# Mutating a minibinder against a CheX-like protein

The target is a chemotaxis phosphatase CheX-like domain-containing protein from Acidobacteriaceae.

Target sequence: MSVEQISATLQTAMTEVLESMCFILPGEPVDMAAFAGEPWMEHTLTFHGPEEGRFGIRAPRPVAVRIASDFLGEDPVDLSEQQVGEVMNELANMVCGNVLGHCYHDHAFALTSPTMMNPVTQEQGAQFDWEEGVLVAWVKTY

The starting binder, a 70-residue minibinder: MSEREEFERDLREVRRRLEELREKAKDPEQERAVDFAERYAELEEKEGKNPKLGRDLVWDYLERVERLFR

Folding the sequences together gives this model.
Amino acid sequence: MSVEQISATLQTAMTEVLESMCFILPGEPVDMAAFAGEPWMEHTLTFHGPEEGRFGIRAPRPVAVRIASDFLGEDPVDLSEQQVGEVMNELANMVCGNVLGHCYHDHAFALTSPTMMNPVTQEQGAQFDWEEGVLVAWVKTY
Amino acid sequence: MSEREEFERDLREVRRRLEELREKAKDPEQERAVDFAERYAELEEKEGKNPKLGRDLVWDYLERVERLFR
């Protein structure tokens, strides 16, 4: 699978999951100055089957809070850090499952429970942009 | 029965169980959990290209919702 094909698959998976689960559509890239000084949250899991590897997503913390707010139907001020982390874990699971579904049509996989990564990795992947945020997803096979 | 037919049958059963849970929901958290699982099942129905993985994930999410109703 080429670098371009991997990136396109990641983009498709993020689009499908974000649109369906969070009602987020691609749009104009957000001004990253809005997130200056904000930490990023990164959540990773491993997958096991006919191919083995690691998958991750990351976003600026304010974006993760906004995603969690949309996901849970709660005001951002009412969300705990644990709730935000749990939503990001679910997002990682869904995007990873969708990526593997696109790449390996008839194969079973076992996914580990996603966890927050500290420090963030800076793995290169695909970027999904919209007016209010950015999400990066990456995959690395062993 | 084909793997696709089994997948579609599983999706129908999952949706049926989610409808029952929706009728039992007592608070917004339970309602949102049902809505989440329904949206995920719909995503897999529309976009799922791996029936084996999709079935596993759909059943996993249903089971998590059911635990919220214990």

The site on the target combines helical surface, including Met21, Phe71, Glu90, Met94 and Gly97, with loops such as the one running from Tyr104 to Leu111. The binder faces it with its second and third helices and the loop between them.

All structures and binding changes here are computational predictions, not observations. Each trial mutates the current lead, the best design so far.

## Trial 1: R39G

Which binds more tightly, the R39G variant or the starting design?

Result: The starting design is predicted to, and it stays. Binder Arg39, in helix 2, rests against the target's Met21 and Phe23. With glycine, no reliable complex emerges. Glycine removes that side chain and may also loosen the helix.

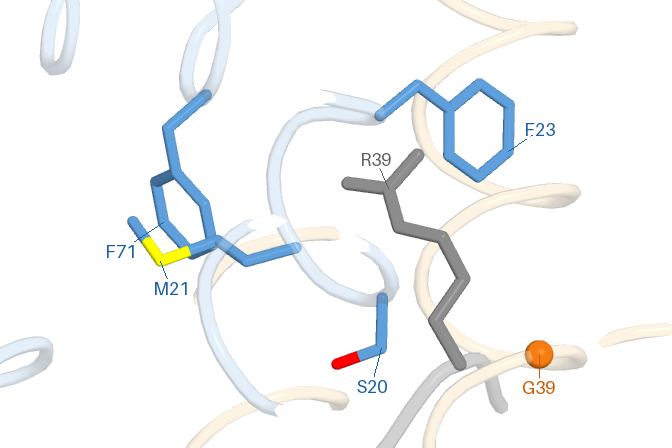
R39G near target Met21 and Phe23, with the old side chain gray, the new residue orange and target residues blue. Each close-up shows one of several predicted models, with close polar atoms joined by dashes; the text follows the consensus of the predictions, so the two can differ.

## Trial 2: N50W

How does N50W compare with the current lead?

Result: It is predicted to underperform and is dropped. Asn50, in the binder's loop, touches target Gly101 and His105 and hydrogen-bonds to the backbone of Tyr104 and His107. The tryptophan variant cannot be placed with confidence, perhaps because the bulky ring cannot reproduce those bonds.

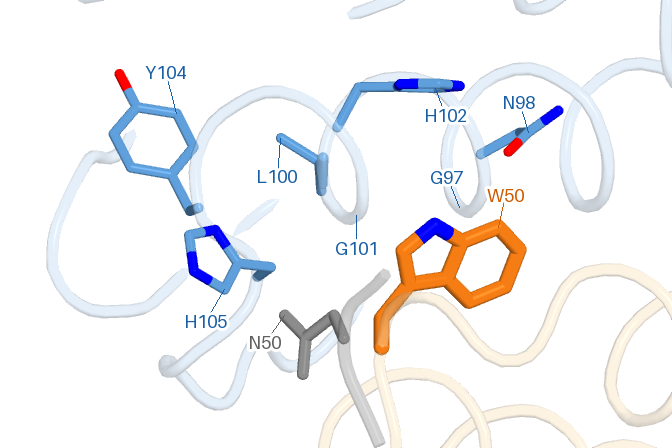
N50W beside target Gly101, Tyr104 and His105.

## Trial 3: D56Q

If the binder carried D56Q, would binding get stronger?

Result: Yes, much stronger in the prediction, and this becomes the current lead. Binder Asp56, in helix 3, has no stable contact, whereas glutamine hydrogen-bonds to the backbone of target Phe109. Its extra length and ability to donate a hydrogen bond plausibly help. The pose also shifts: binder Arg32 trades target Leu72 and Glu74 for Gln83 and Glu86, and binder Phe36 leaves target Met21.

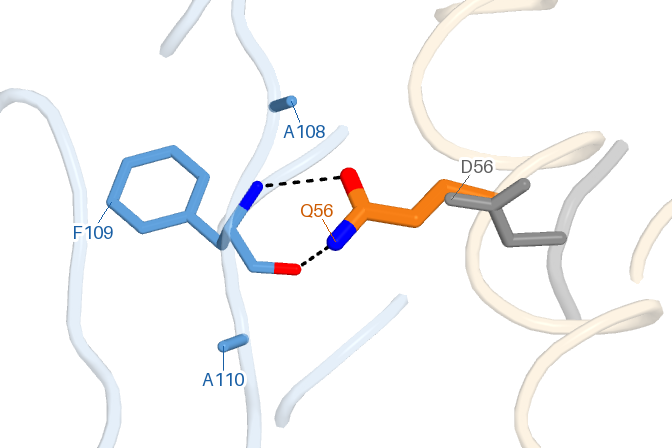
D56Q beside target Ala108, Phe109 and Ala110.

## Trial 4: L43M

Is L43M worth making?

Result: Probably not; binding is predicted to fall sharply. Binder Leu43, in helix 2, lies against target Val17, Met21 and Met94. Methionine keeps Val17 but swaps the other two for Ser20, while binder Arg32 moves from target Glu86 back to Glu74. Losing that hydrophobic packing may be costly in this pose.

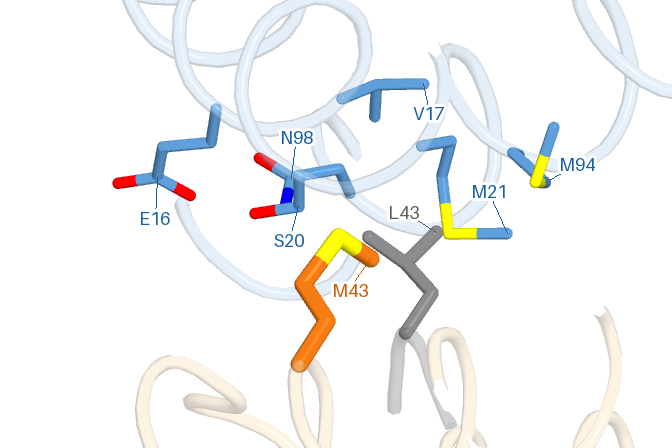
L43M near target Val17, Ser20, Met21 and Met94.

## Trial 5: R39M, L43W and R64H

Which binds more tightly, this triple variant or the current lead?

Result: The current lead, by a wide predicted margin. Binder Arg39 hydrogen-bonds to the backbone of target Met21 and Phe71, Leu43 supplies hydrophobic packing, and Arg64, in helix 3, bonds to the backbone of target Leu111. Replacing all three leaves no trustworthy pose, and the blame cannot be divided.

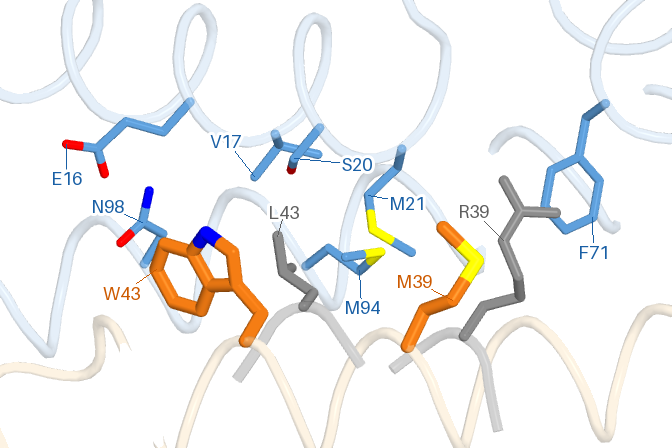
L43W and R39M near target Val17, Met21, Phe71 and Met94.

## Trial 6: E29D

How does E29D affect the binder?

Result: It is predicted to do far worse and is discarded. Binder Glu29, in helix 2, sits near the like-charged target Glu86. Aspartate keeps the charge on a shorter side chain, yet no dependable pose is found. The contacts do not explain so large a loss.

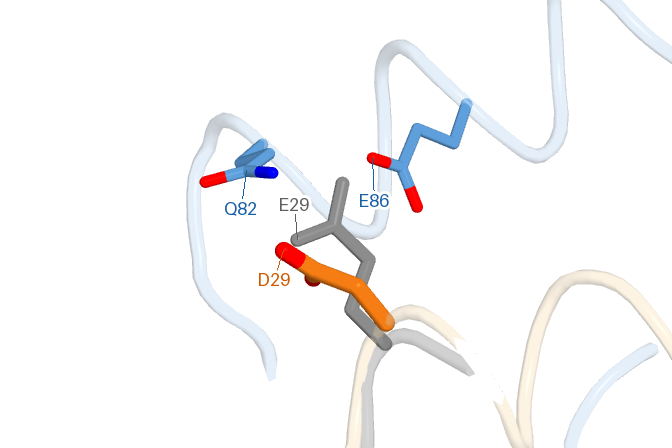
E29D near target Gln82 and Glu86.

## Trial 7: F36M

Would F36M strengthen binding?

Result: Yes, a large gain is predicted, and the variant becomes the current lead. Binder Phe36, in helix 2, touches target Phe71, Leu72, Glu86, Val87 and Glu90. In a shifted pose, methionine settles against Met21 and Phe71. Binder Arg32 now bonds to target Asp70, binder Tyr40 reaches target Met21, and the like-charge pairing with Glu86 disappears. A flexible hydrophobic side chain may let the whole helix seat better.

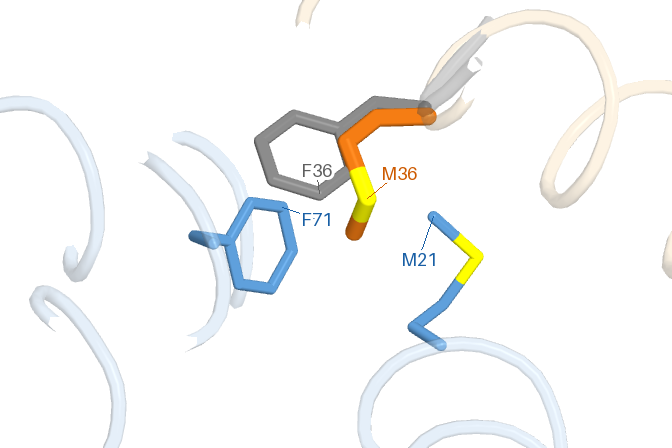
F36M beside target Met21 and Phe71, with the old binder laid onto the new pose.

## Trial 8: L43M

Is L43M worth making now that the binder carries Met36?

Result: Not for binding; little change is expected, so the current lead stays. Binder Leu43 now touches target Glu16, Val17 and Ser20, and methionine retains the last two. Unlike in trial 4, it has no packing with target Met21 or Met94 to lose, which may explain the tolerance.

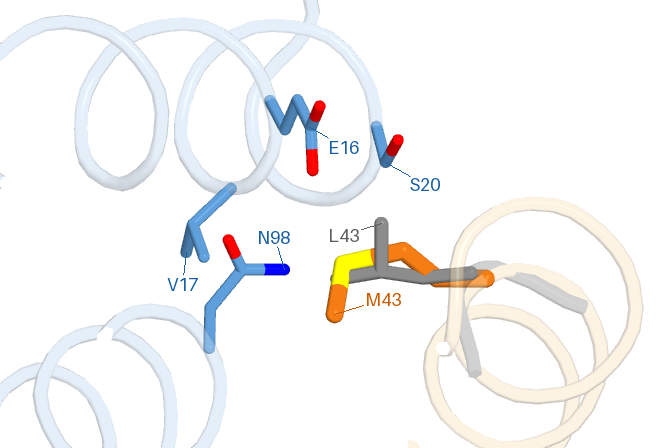
L43M near target Glu16, Val17 and Ser20.

## Trial 9: N50R

Which binds more tightly, N50R or the current lead?

Result: The current lead is predicted to, by far. Arginine in the binder's loop bonds to the backbone of target Gly97 and touches Asn98 and Gly101, abandoning asparagine's bonds to Tyr104 and His107. Binder Arg39 also loses its bond to target Met21. The long side chain seems a poor fit here.

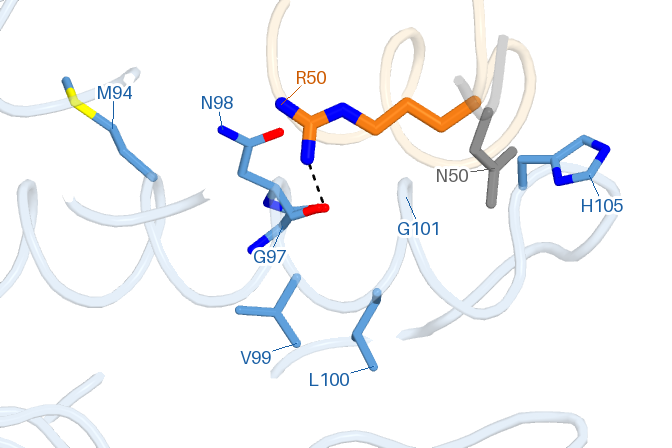
N50R near target Gly97, Asn98 and Gly101.

## Trial 10: N50Q

How does N50Q compare with the current lead?

Result: It falls far behind in the prediction and is dropped. Glutamine keeps the amide and the bond to target His107's backbone, and touches Phe109, but loses the bond to Tyr104. Together with tryptophan and arginine, this suggests that the site needs asparagine's short reach.

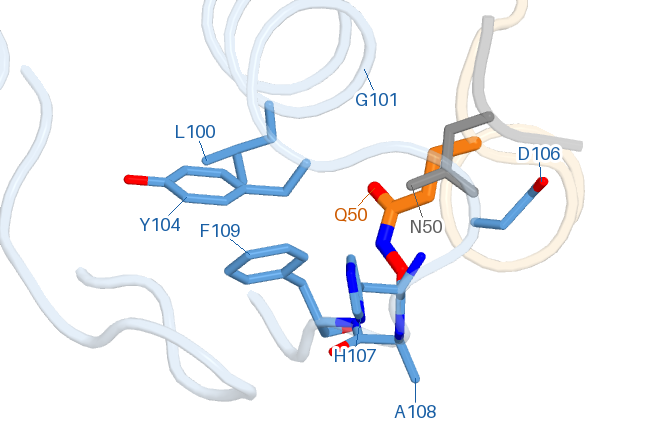
N50Q near target Gly101, Tyr104, His107 and Phe109.

## Trial 11: L57K

If the binder carried L57K, would it bind more strongly?

Result: No, binding is expected to weaken greatly. Binder Leu57, in helix 3, covers target Gly97, and lysine yields no convincing pose. Glycine lets a neighboring helix approach closely, so lysine may bring a charge where there is little water to stabilize it.

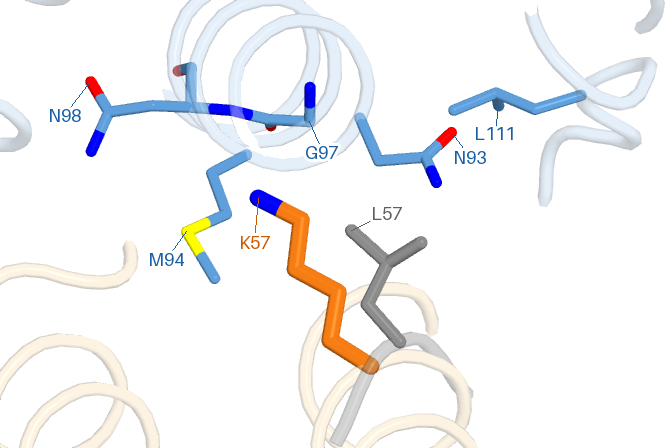
L57K near target Met94 and Gly97, with the variant laid onto the earlier design's pose.

## Trial 12: L53V

Is L53V worth making?

Result: Probably not; a steep drop is predicted. Binder Leu53, in helix 3, contacts target Gly97, Leu100 and Phe109. The shorter valine misses Leu100, and binder Asn50 loses touch with target His105. Leucine's length appears necessary to fill this hydrophobic spot.

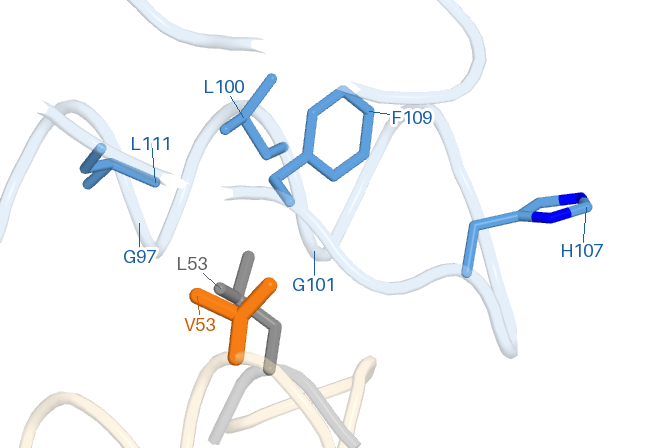
L53V near target Gly97, Leu100 and Phe109.

## Trial 13: M36V

Which binds more tightly, M36V or the current lead?

Result: The current lead, according to the prediction. Valine keeps target Phe71 but loses Met21, and binder Arg32 gives up its bond to target Asp70's backbone while pairing with Glu74. Valine is probably too short to bridge the two hydrophobic residues.

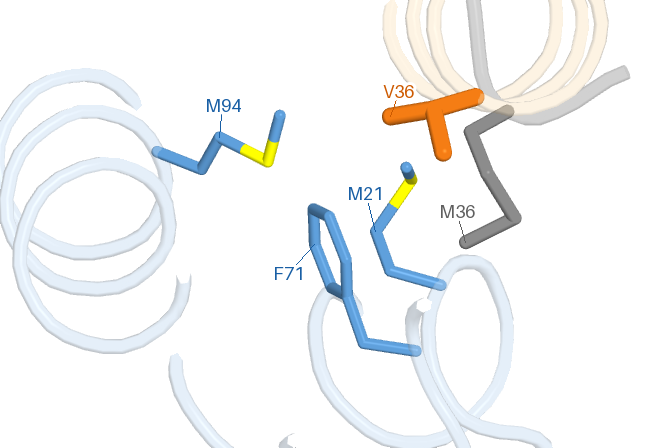
M36V near target Met21 and Phe71.

## Trial 14: E29Q, L43M and K52I

How do these mutations together affect the binder?

Result: They are predicted to outperform the current lead, and all three are carried forward. Binder Gln29 hydrogen-bonds to target Glu74, where glutamate had no lasting contact. Binder Met43 touches target Val17 and Ser20. In helix 3, Ile52 gives up lysine's bond to target Asp106's backbone but extends its packing from Asp106 and His107 to Ala108. L43M alone was neutral in trial 8, which points toward the other two, though neither is isolated.

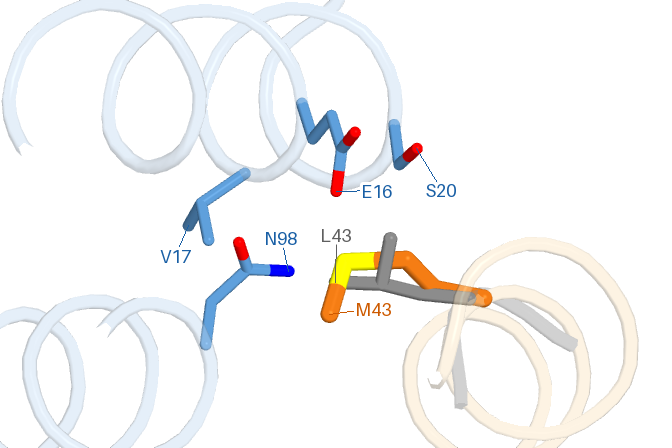
L43M, one of this trial's mutations, near target Val17 and Ser20.

## Trial 15: Y61R

Would Y61R strengthen binding?

Result: No, it is predicted to weaken it greatly. Binder Tyr61, in helix 3, lies against target Glu90 and Met94. Arginine keeps Met94, forms a salt bridge with Glu90 and bonds to Asn93, but binder Arg64 stops packing against Glu90. The new polar contacts apparently cannot replace the aromatic ring.

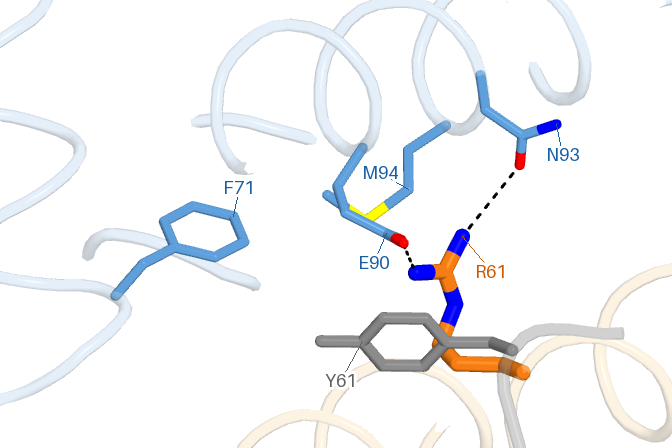
Y61R near target Glu90, Asn93 and Met94.

## Trial 16: L53A, Y61F and R64K

Is this combination worth making?

Result: Probably not; predicted binding falls heavily, with no credible pose. All three mutations alter helix 3's contacts: binder Leu53 with target Leu100 and Phe109, Tyr61 with target Met94, and Arg64's salt bridge with target Glu90. Shortening Leu53 hurt in trial 12, making alanine a suspect, but the effects are not separated.

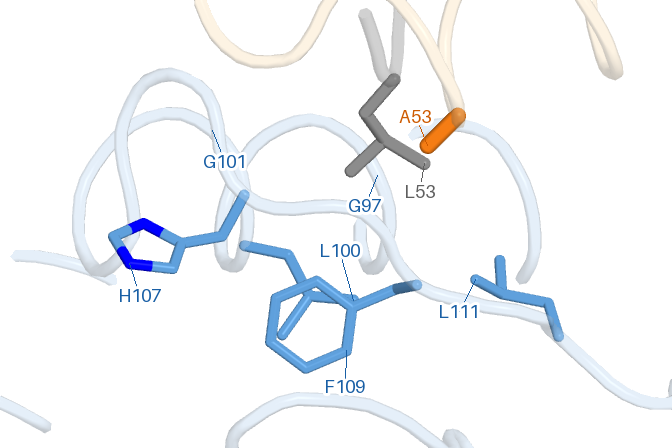
L53A, one of this trial's mutations, near target Gly97, Leu100 and Phe109.

## Trial 17: R32Y

Which binds more tightly, R32Y or the current lead?

Result: The prediction favors the current lead. Binder Arg32, in helix 2, forms a salt bridge and a backbone hydrogen bond with target Asp70 and touches Leu72. Tyrosine touches Leu72 and Gly73 but makes neither bond. A positive charge seems better suited to this acidic edge.

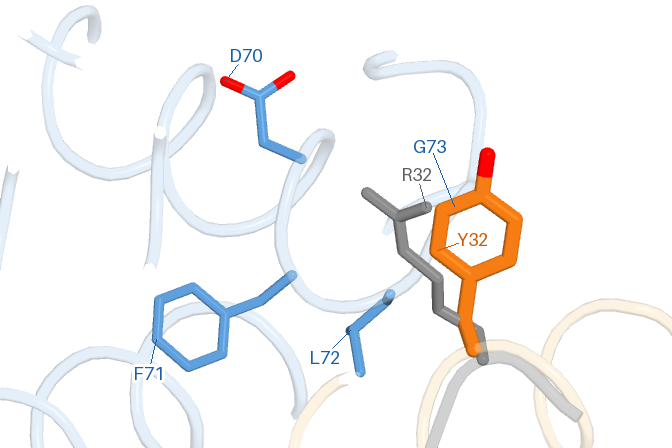
R32Y near target Asp70, Leu72 and Gly73.

## Trial 18: R32E, M36N and I52Q

How does this triple variant compare with the current lead?

Result: It is predicted to do far worse and is dropped. The binder adopts a different pose. Its Glu32 bonds to target Asn118, Asn36 only grazes target Met116 and Asn118, and Gln52 has no consistent partner. Reversing a charge and making two hydrophobic residues polar may jointly undo the original fit.

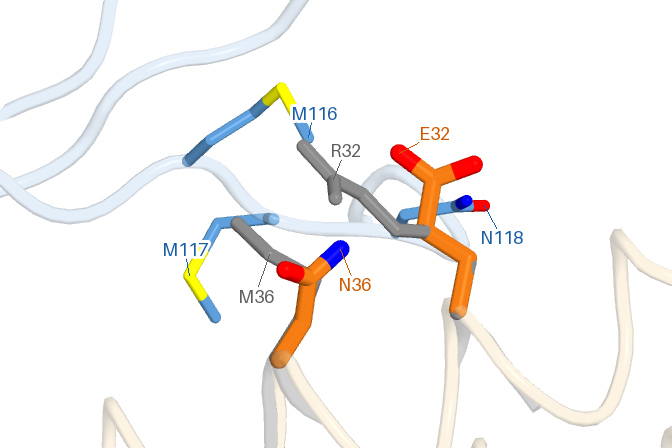
R32E and M36N near target Met116, Met117 and Asn118, with the old binder laid onto the new pose.

## The final design

The best design comes from trial 14 and carries E29Q, F36M, L43M, K52I and D56Q. It is predicted to bind far better than the start, with a confidently modelled interface.

Final sequence: MSEREEFERDLREVRRRLEELREKAKDPQQERAVDMAERYAEMEEKEGKNPILGRQLVWDYLERVERLFR

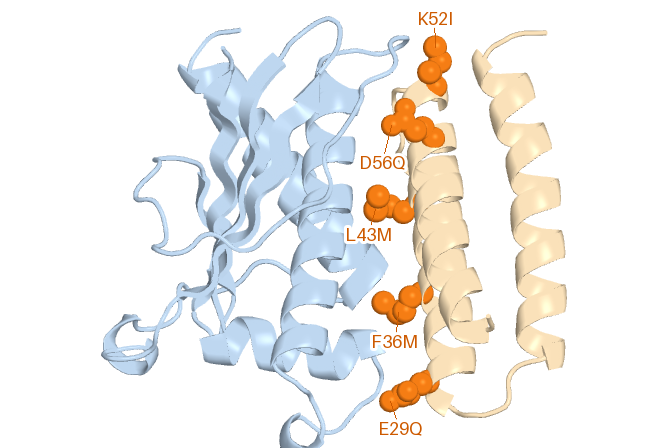
The final complex, with the target pale blue, the binder pale orange and side chains that differ from the start as orange spheres.

## What this target wants

Along binder helix 2, the predictions favor Arg32 against target Asp70, a flexible Met36 spanning target Met21 and Phe71, and Arg39 against target Met21 and Phe23. Position 43 accepts leucine or methionine, depending on the pose.

In the loop and helix 3, they favor Asn50 and Gln56, amides that reach the target's loop backbone. They also favor leucines at 53 and 57 over target Gly97, and Tyr61 against target Met94, with Arg64 pairing with target Glu90 alongside. Gln29 and Ile52 are supported only as part of a combination.

The predictions argue against larger residues at binder position 50, valine at 36 or 53, glycine at 39, and positive charges at 57 or 61, even where a new salt bridge can form.